The binder covered a largely hydrophobic surface formed by the strands and neighboring loops of a putative PTS system EIIA component from Streptococcus. All structures here were computed, and every verdict on binding came from a prediction about the interface, not a measurement.

Target sequence: METNFLELYLNQDFSSQDDVYHFLAEKLAKENHLTVSEIVTKFIKREKLGNIQIYDRIIMPHFNEQGISNKIIILRTNRVISKWSEQLKNVQLIIALIIDSDVSPQEKEYFQKFIKN

Starting minibinder, 77 residues: NEEMKAIEKMVLKAGEATIDIVGETQGIPKKKVKRMKERFRRKLEKEFKKIRKMGPRATEDHYLKALAKVLEQVLSN

In silico complex, binder last:
């Protein structure tokens, strides 16, 4: 098991969502088949699907992908990002989760129908 | 102090939320996720005790490093 499964970046000087997502995407693209642009898009798409705030000043951006390397990246900014998005304010701790999906949609649906019977 | 208690609560909630999301995404049975969170809480409290003994030298950075350490231990097996 590699020691970079979980990465911690303290004392960062990010000022916006865009700064944070590009920082994350640059690191993730080096280990995966996705480009920086694709990764930023996946974070933004997931954020539109539901609230990523888990506690005051803490957000948990995340997405899953088949065959991607599992990664947790914890970022803390020195200053609060006062406007993360139109919906989110005052972000200071970012816990990004990139998770390998272990079940295809077809397998999950088949299994659910089988259990029902 | 009150500031450190708030940091500990923040760290606990962040770690539990991480385990919940990992469990949901990877299809881990809910009973196993509960056990992972119990293990996380136990290990995290041991780290908190060490940090509290530092007295005035304890910082938020110490707590965030503890969060990272314990999450890695719990999620890696």
């Amino acid at each position: 098991m590699e020691t970079n499964f979980l990465e911690l970046y303290l004392n960062q000087d990010f000022s916006s969502q865009d700064d944070v997502y590009h920082f994350l995407a640059e690191k993730l693209a080096k280990e995966n088949h996705l480009t920086v642009s694709e990764i930023v898009t996946k974070f933004i798409k997931r954020e539109k699907l539901g609230n990523i705030q888990i506690y005051d000043r803490i957000i948990m951006p995340h997405f899953n992908e088949q065959g991607i390397s599992n990664k947790i990246i914890i970022l803390r900014t020195n200053r609060v990002i006062s406007k993360w998005s139109e919906q989110l304010k005052n972000v200071q701790l970012i816990i990004a989760l990139i998770i390998d999906s272990d079940v295809s949609p077809q397998e999950k649906e088949y299994f659910q129908k089988f259990i029902k019977n | 102090n009150e500031e450190m208690k708030a940091i500990e609560k923040m760290v606990l909630k962040a770690g539990e939320a991480t385990i919940d999301i990992v469990g949901e995404t990877q299809g881990i049975p809910k009973k196993k996720v509960k056990r992972m969170k119990e293990r996380f809480r136990r290990k995290l409290e041991k780290e908190f005790k060490k940090i509290r003994k530092m007295g005035p030298r304890a910082t938020e950075d110490h707590y965030l490093k503890a969060l990272a350490k314990v999450l890695e231990q719990v999620l890696s097996n």

Two binder helices made the starting interface. Helix 1 ran from the target's Tyr55 and Ile58, across Met60, His62 and Leu97, to Ile99. Helix 3 lay against the target's Phe5, Leu6, Leu8, Leu10, Ile74 and Arg76. Each trial mutated the best binder so far, called the template, and was compared with it.

Trial 1 changed Gln26 to Glu and Lys34 to Glu. Gln26, on helix 1, had rested on the target's Ile99, while Lys34, on helix 2, had no lasting target contact. Carrying both mutations, the modelled complex appeared less stable than the template's. Glu26 only grazed the target's Asn70, Ile99 and Asp100, and Glu34 found no partner. Elsewhere, binder Ser76 gained target Phe5 and binder Ala17 lost target Met60. A carboxylate beside an isoleucine and an aspartate may have been unwelcome, but the two mutations were not separated.

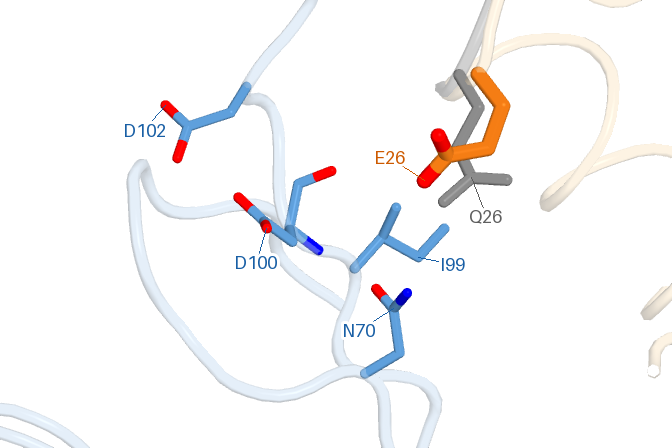
Gln26 to Glu near target Asn70, Ile99, Asp100 and Asp102, with the old side chain gray, the new one orange and target residues blue. The close-ups each come from a single predicted structure, whose polar contacts are dashed; the text follows the consensus of the predictions, so the two can differ.

Trial 2 changed Met10 to Ile and Ala17 to Val in helix 1. Met10 had touched the target's Tyr55, Ile58 and Leu93, and Ala17 its Ile54 and Met60. With this pair, the binder ranked below the template in predicted binding. Ile10 no longer reached Leu93, and Val17 kept only Met60. Beta-branched residues suit helices less well, and isoleucine lacks methionine's reach, so either mutation could have contributed.

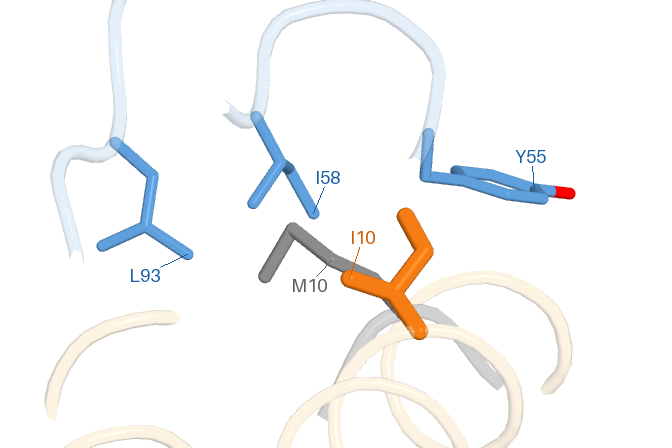
Met10 to Ile beside target Tyr55, Ile58 and Leu93.

Trial 3 changed Glu60 to Arg in helix 3, where the glutamate had leaned on the target's Arg76 and formed a salt bridge with it. Taken on its own, the mutation was predicted to disfavor binding strongly. The binder could no longer be placed reliably on the target. Most likely, reversing the charge had turned an attraction into a repulsion.

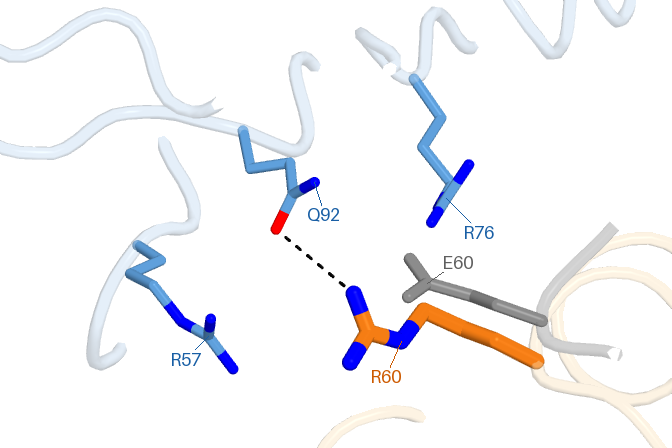
Glu60 to Arg with target Arg57, Arg76 and Gln92.

Trial 4 changed Leu67 to Arg, at a helix 3 position that had sat against the target's Ile74. When this arginine was introduced, the prediction was looser binding. The binder adopted a different pose, with Arg67 against the target's Leu6. The hydrophobic strand surface probably offered nothing to repay the cost of taking a charged group out of water.

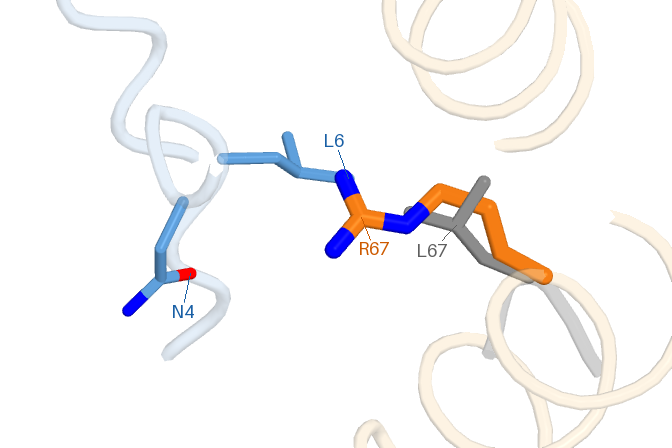
Leu67 to Arg near target Asn4 and Leu6, with the old binder laid onto the new pose.

Trial 5 changed Ile21 to Tyr in helix 1 and Lys65 to Ile in helix 3. Ile21 had touched the target's Met60, His62 and Leu97, and Lys65 its Leu8 and Leu10. Set against the template, the variant was judged better in computed binding and became the new template. Both positions kept their partners, and Tyr21 also reached the target's Ile99. The pose shifted, bringing binder Ser76 onto target Phe5 and taking binder Ala17 off target Met60. The ring's broader coverage was a plausible cause, though this trial could not divide the credit.

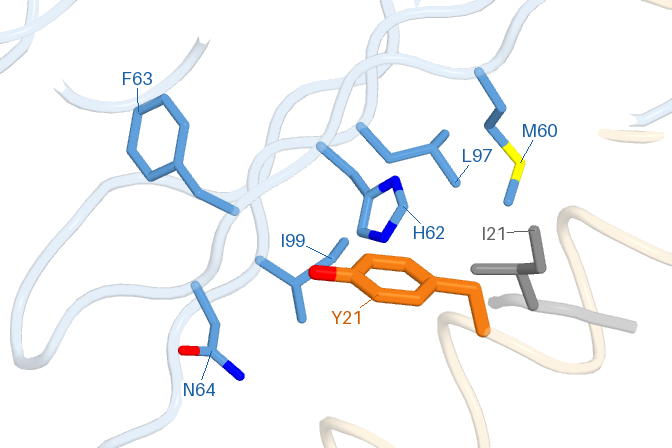
Ile21 to Tyr among target Met60, His62, Phe63, Asn64, Leu97 and Ile99.

Trial 6 changed Tyr21 to Arg, replacing the ring that lay across the target's Met60, His62, Leu97 and Ile99. In this case, predicted binding suffered. In a shifted pose, Arg21 kept all but Ile99 and came close to the target's Arg46. Repulsion between the two positive charges probably added to the loss of packing.

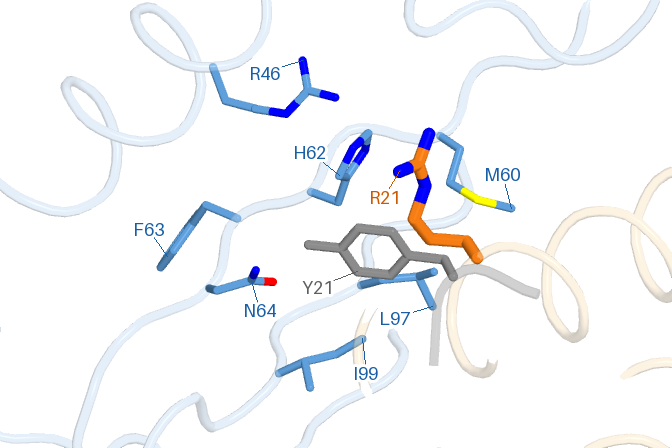
Tyr21 to Arg with target Arg46, Met60, His62, Leu97 and Ile99.

Trial 7 changed Tyr21 to Ala, leaving a methyl group to face the same target patch. Carrying alanine, the modelled complex appeared far less stable than the template's. The binder moved, and Ala21 only brushed the target's Met60 and Leu97. This suggested that the position needed bulk to bridge the distance from helix to strands.

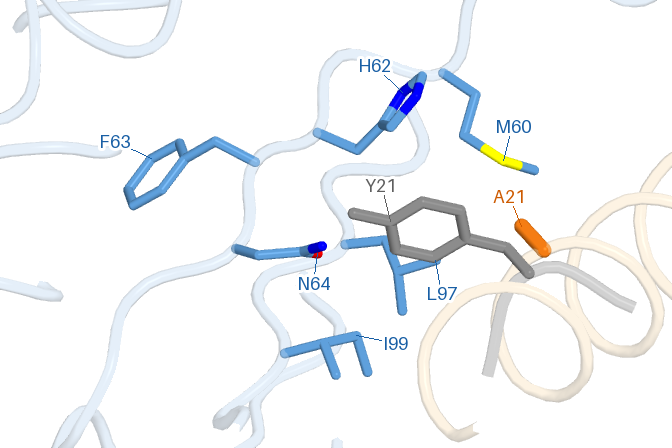
Tyr21 to Ala opposite target Met60, His62, Leu97 and Ile99.

Trial 8 changed Pro29 to Lys in a binder loop, where the proline had made only glancing contact with the target's Lys108. With lysine there, the binder ranked below the template in predicted affinity. Lys29 made no persistent target contact. So small a change in contacts did not explain the result, although proline's rigidity may have helped shape the loop.

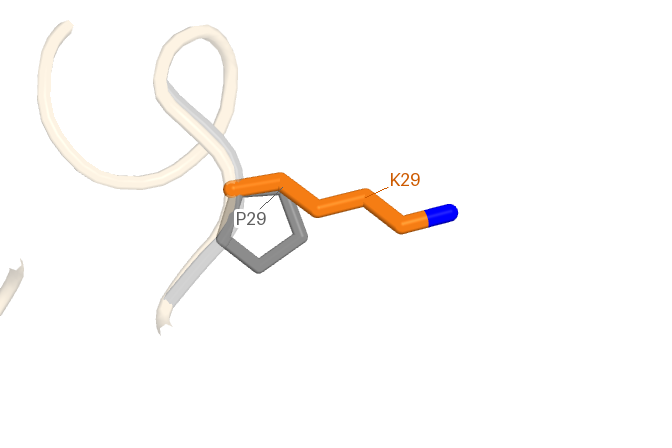
Pro29 to Lys, with the old binder laid onto the new pose and no target residue close enough to draw.

Trial 9 changed Ser76 to Thr at the end of helix 3, where the serine touched the target's Phe5 and Ile115. By itself, the mutation was predicted to disfavor binding. Thr76 kept Phe5 but lost Ile115, and the binder's Glu72 also came away from Phe5. Even one added methyl group may have disturbed how the helix end settled.

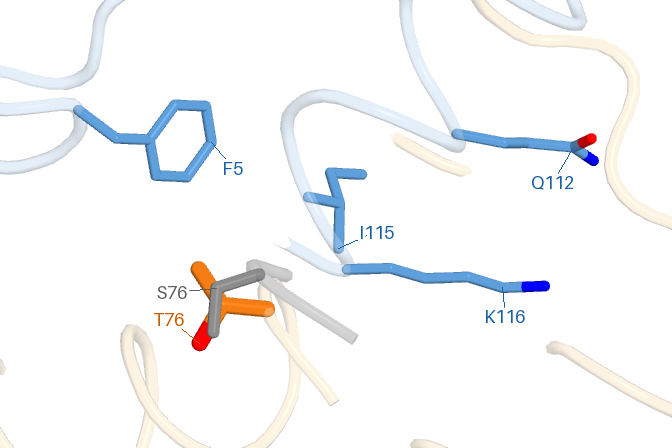
Ser76 to Thr near target Phe5, Gln112, Ile115 and Lys116.

Trial 10 changed Ser76 to Leu, at the same contact with the target's Phe5 and Ile115. Once leucine was introduced, the prediction was much looser binding. The pose shifted, Leu76 touched only Phe5, and binder Glu72 again lost that ring. Together with the threonine result, this suggested that small size mattered more here than hydrophobicity.

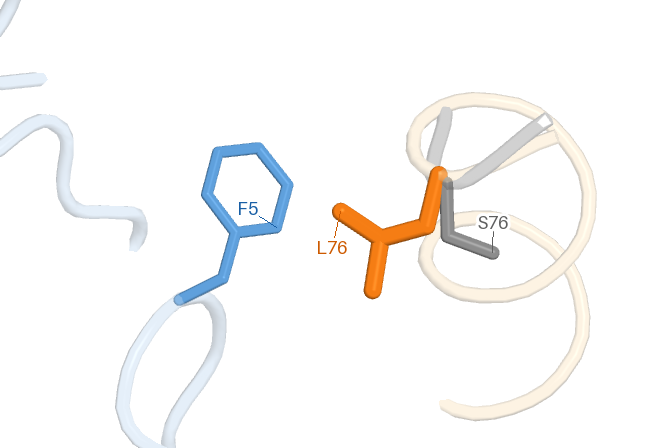
Ser76 to Leu beside target Phe5, with the old binder laid onto the new pose.

Trial 11 changed Glu60 to Gln and Ile65 to Phe. Glu60 had paired with the target's Arg76, and Ile65 had rested on its Leu8 and Leu10. Compared with the template, the variant was judged far worse in computed binding. No dependable binding pose emerged. Removing the salt bridge's negative charge was a likely cause, consistent with trial 3, but the bulky phenylalanine could also have been responsible.

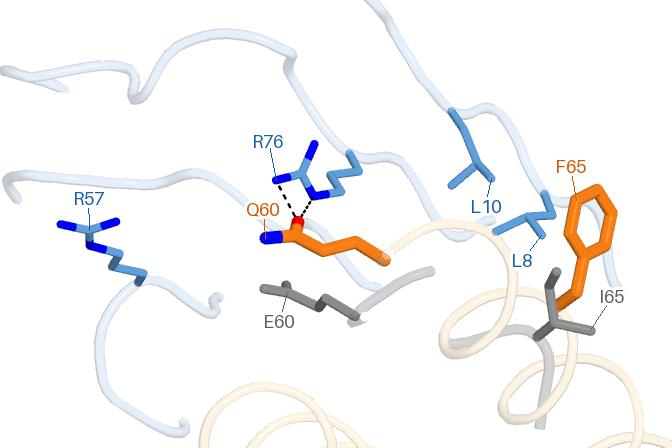
Ile65 to Phe and Glu60 to Gln with target Leu8, Leu10, Arg57 and Arg76.

Trial 12 changed Ile65 to Arg, again over the target's Leu8 and Leu10. Here, predicted binding improved greatly, and the variant became the template. Arg65 lay on the same two leucines, while binder Ser76 lost its contact with target Phe5. No new salt bridge appeared, and the contacts did not account for the gain. Possibly arginine's aliphatic stem covered the leucines while its charged tip stayed in water.

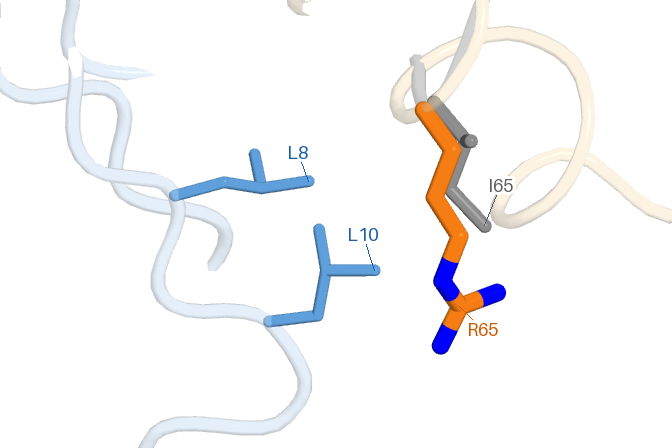
Ile65 to Arg beside target Leu8 and Leu10.

Trial 13 changed Tyr21 to Arg, now in the template bearing Arg65, where the ring still covered the target's Met60, His62, Leu97 and Ile99. Carrying this mutation, the modelled complex appeared far less stable than the template's. As before, Arg21 lost Ile99 and approached the target's Arg46, supporting the inference that this patch was a poor home for positive charge.

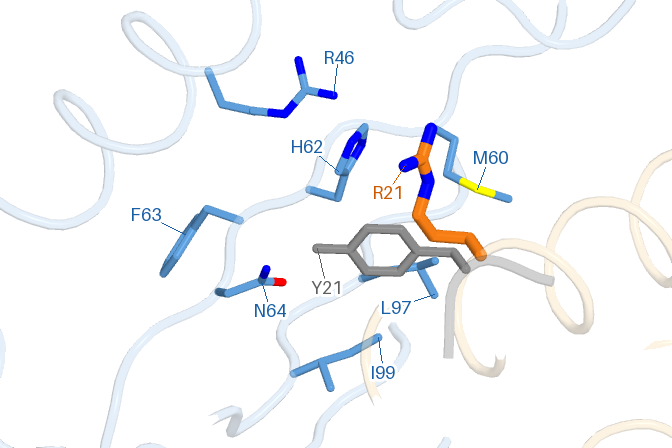
Tyr21 to Arg among target Arg46, Met60, His62, Leu97 and Ile99.

Trial 14 changed Tyr21 to Ala in that same template, taking the ring off the same target residues. With alanine, the binder ranked far below the template in predicted binding. Ala21 scarcely reached the target's Met60 and Leu97. The binder's Thr18, Thr25 and Gln26 also lost the target's Leu97, Asn64 and Ile99, respectively, although binder Asp61 gained a hydrogen bond to target Asn11. The tyrosine seemed to help seat a whole stretch of helix 1.

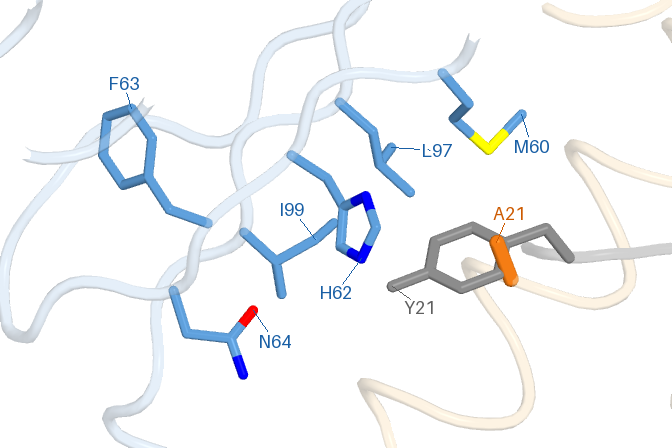
Tyr21 to Ala facing target Met60, His62, Asn64, Leu97 and Ile99.

Trial 15 changed Ala17 to Ile in helix 1 and Ala68 to Met in helix 3. The alanines had touched the target's Ile54 and Leu8, respectively. Taken together, the mutations were predicted to disfavor binding strongly. Ile17 added the target's Met60 and Phe114, and Met68 added its Leu6 and Glu7. The hydrogen bond from binder Asp61 to target Asn11 appeared again, but binder Thr18, Thr25 and Gln26 lost the same partners as in trial 14. Extra bulk at one or both sites may have propped part of helix 1 away from the target.

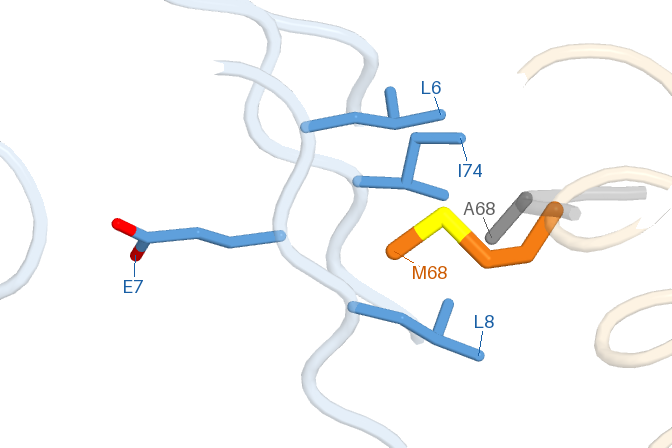
Ala68 to Met near target Leu6, Glu7, Leu8 and Ile74.

Trial 16 changed Arg65 to Lys, restoring the starting residue over the target's Leu8 and Leu10. When lysine was put back, the prediction was looser binding. Lys65 touched both leucines and carried the same charge, so neither the contacts nor charge alone explained the difference. Arginine's longer side chain and flat guanidinium group may have covered this surface better.

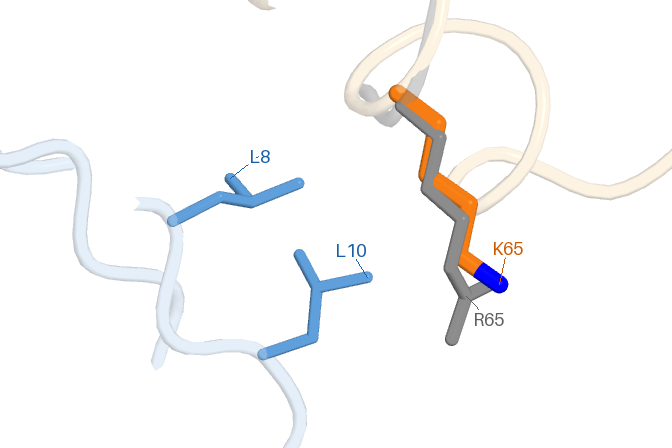
Arg65 to Lys beside target Leu8 and Leu10.

Trial 17 changed Gln26 to Leu, where the glutamine had lain against the target's Ile99. Weighed against the template, the variant was judged better in computed binding and took its place. The pose shifted, and Leu26 met Phe111 and Phe114 on a target helix. Binder Asp61 gained the hydrogen bond to target Asn11, while binder Thr25 lost target Asn64. A nonpolar side chain probably suited the two aromatic rings better than a polar amide could.

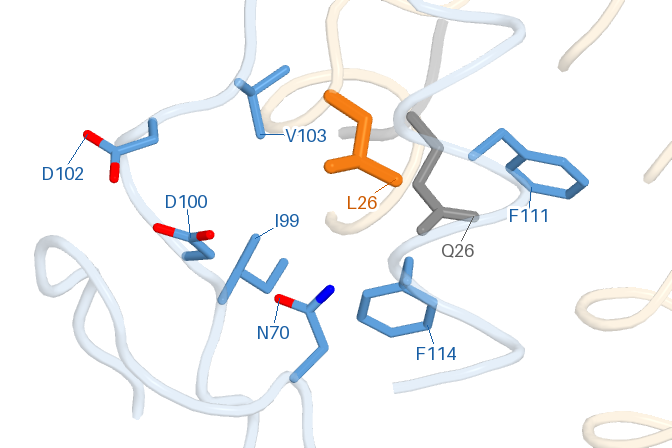
Gln26 to Leu with target Ile99, Val103, Phe111 and Phe114.

Trial 18 changed Leu26 to Trp, at the contact with the target's Phe111 and Phe114. As for this mutation, predicted binding suffered. Trp26 touched the target's Ile99, Val103, Lys108 and Phe114 and formed a hydrogen bond to the backbone of its Asp100, but lost Phe111. Leucine's compact fit against both phenylalanines was apparently worth more than the indole's wider reach.

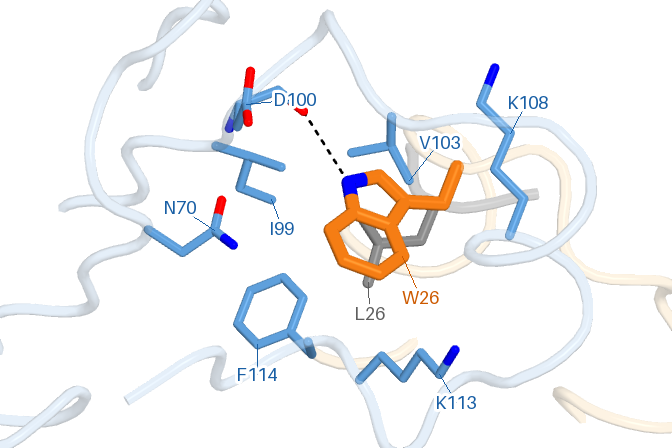
Leu26 to Trp among target Ile99, Asp100, Val103, Lys108 and Phe114.

Trial 19 changed Lys13 to Met in helix 1, where the lysine had leaned on the target's Tyr55. Carrying methionine, the modelled complex appeared about as stable as the template's, and the template was kept. Met13 touched the same tyrosine. The contact probably depended on a long, flexible side chain and little on its charge.

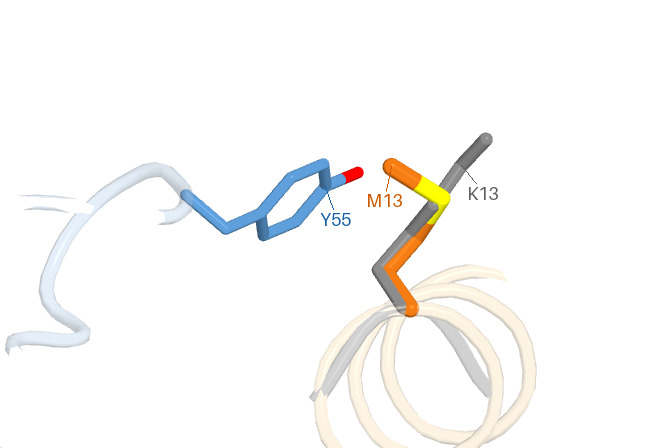
Lys13 to Met beside target Tyr55.

The best design overall was the template from trial 17, which carried Ile21 to Tyr, Gln26 to Leu and Lys65 to Arg, the last reached by way of isoleucine. Its predicted binding was far better than that of the starting design, and its interface was modelled with confidence.

Final sequence: NEEMKAIEKMVLKAGEATIDYVGETLGIPKKKVKRMKERFRRKLEKEFKKIRKMGPRATEDHYLRALAKVLEQVLSN

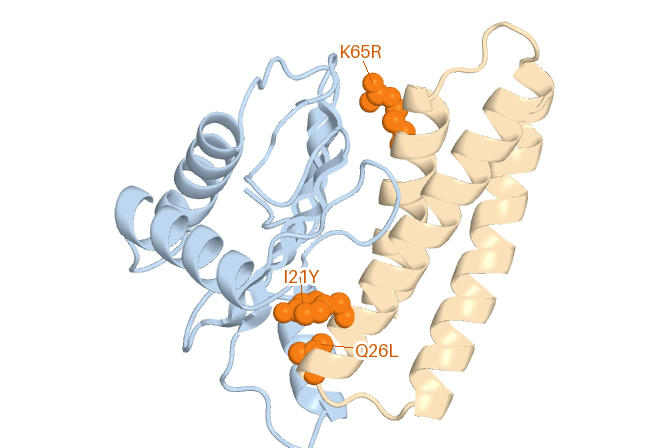
The whole final complex, with the target pale blue, the binder pale orange and the side chains that differ from the start as orange spheres.

On binder helix 1, the predictions favored a large, uncharged residue at position 21, where tyrosine covered the target's Met60, His62, Leu97 and Ile99 and, in the final design, formed a hydrogen bond to its Asn64. At binder position 26 they preferred a medium-sized hydrophobic residue, leucine, against the target's Phe111 and Phe114. Binder position 13 accepted either lysine or methionine.

On binder helix 3, they favored a negative charge at position 60, opposite the target's Arg76, and arginine over lysine or isoleucine at position 65, above the target's Leu8 and Leu10. They also preferred leucine at binder position 67, against the target's Ile74, and a small serine at binder position 76, beside the target's Phe5. The binder's Leu64, Leu71 and Leu75 extended this hydrophobic face but were never varied.

The predictions argued against arginine at binder positions 21, 60 and 67, alanine at 21, tryptophan at 26, lysine in place of Pro29, and larger residues at 76. Glutamate at 26, isoleucine at 10 and added bulk at 17 or 68 were also suspect, though each was tried only in a pair. Overall, the predictions favored side chains that fitted their own patch and left both helices seated over those that simply touched more of the target.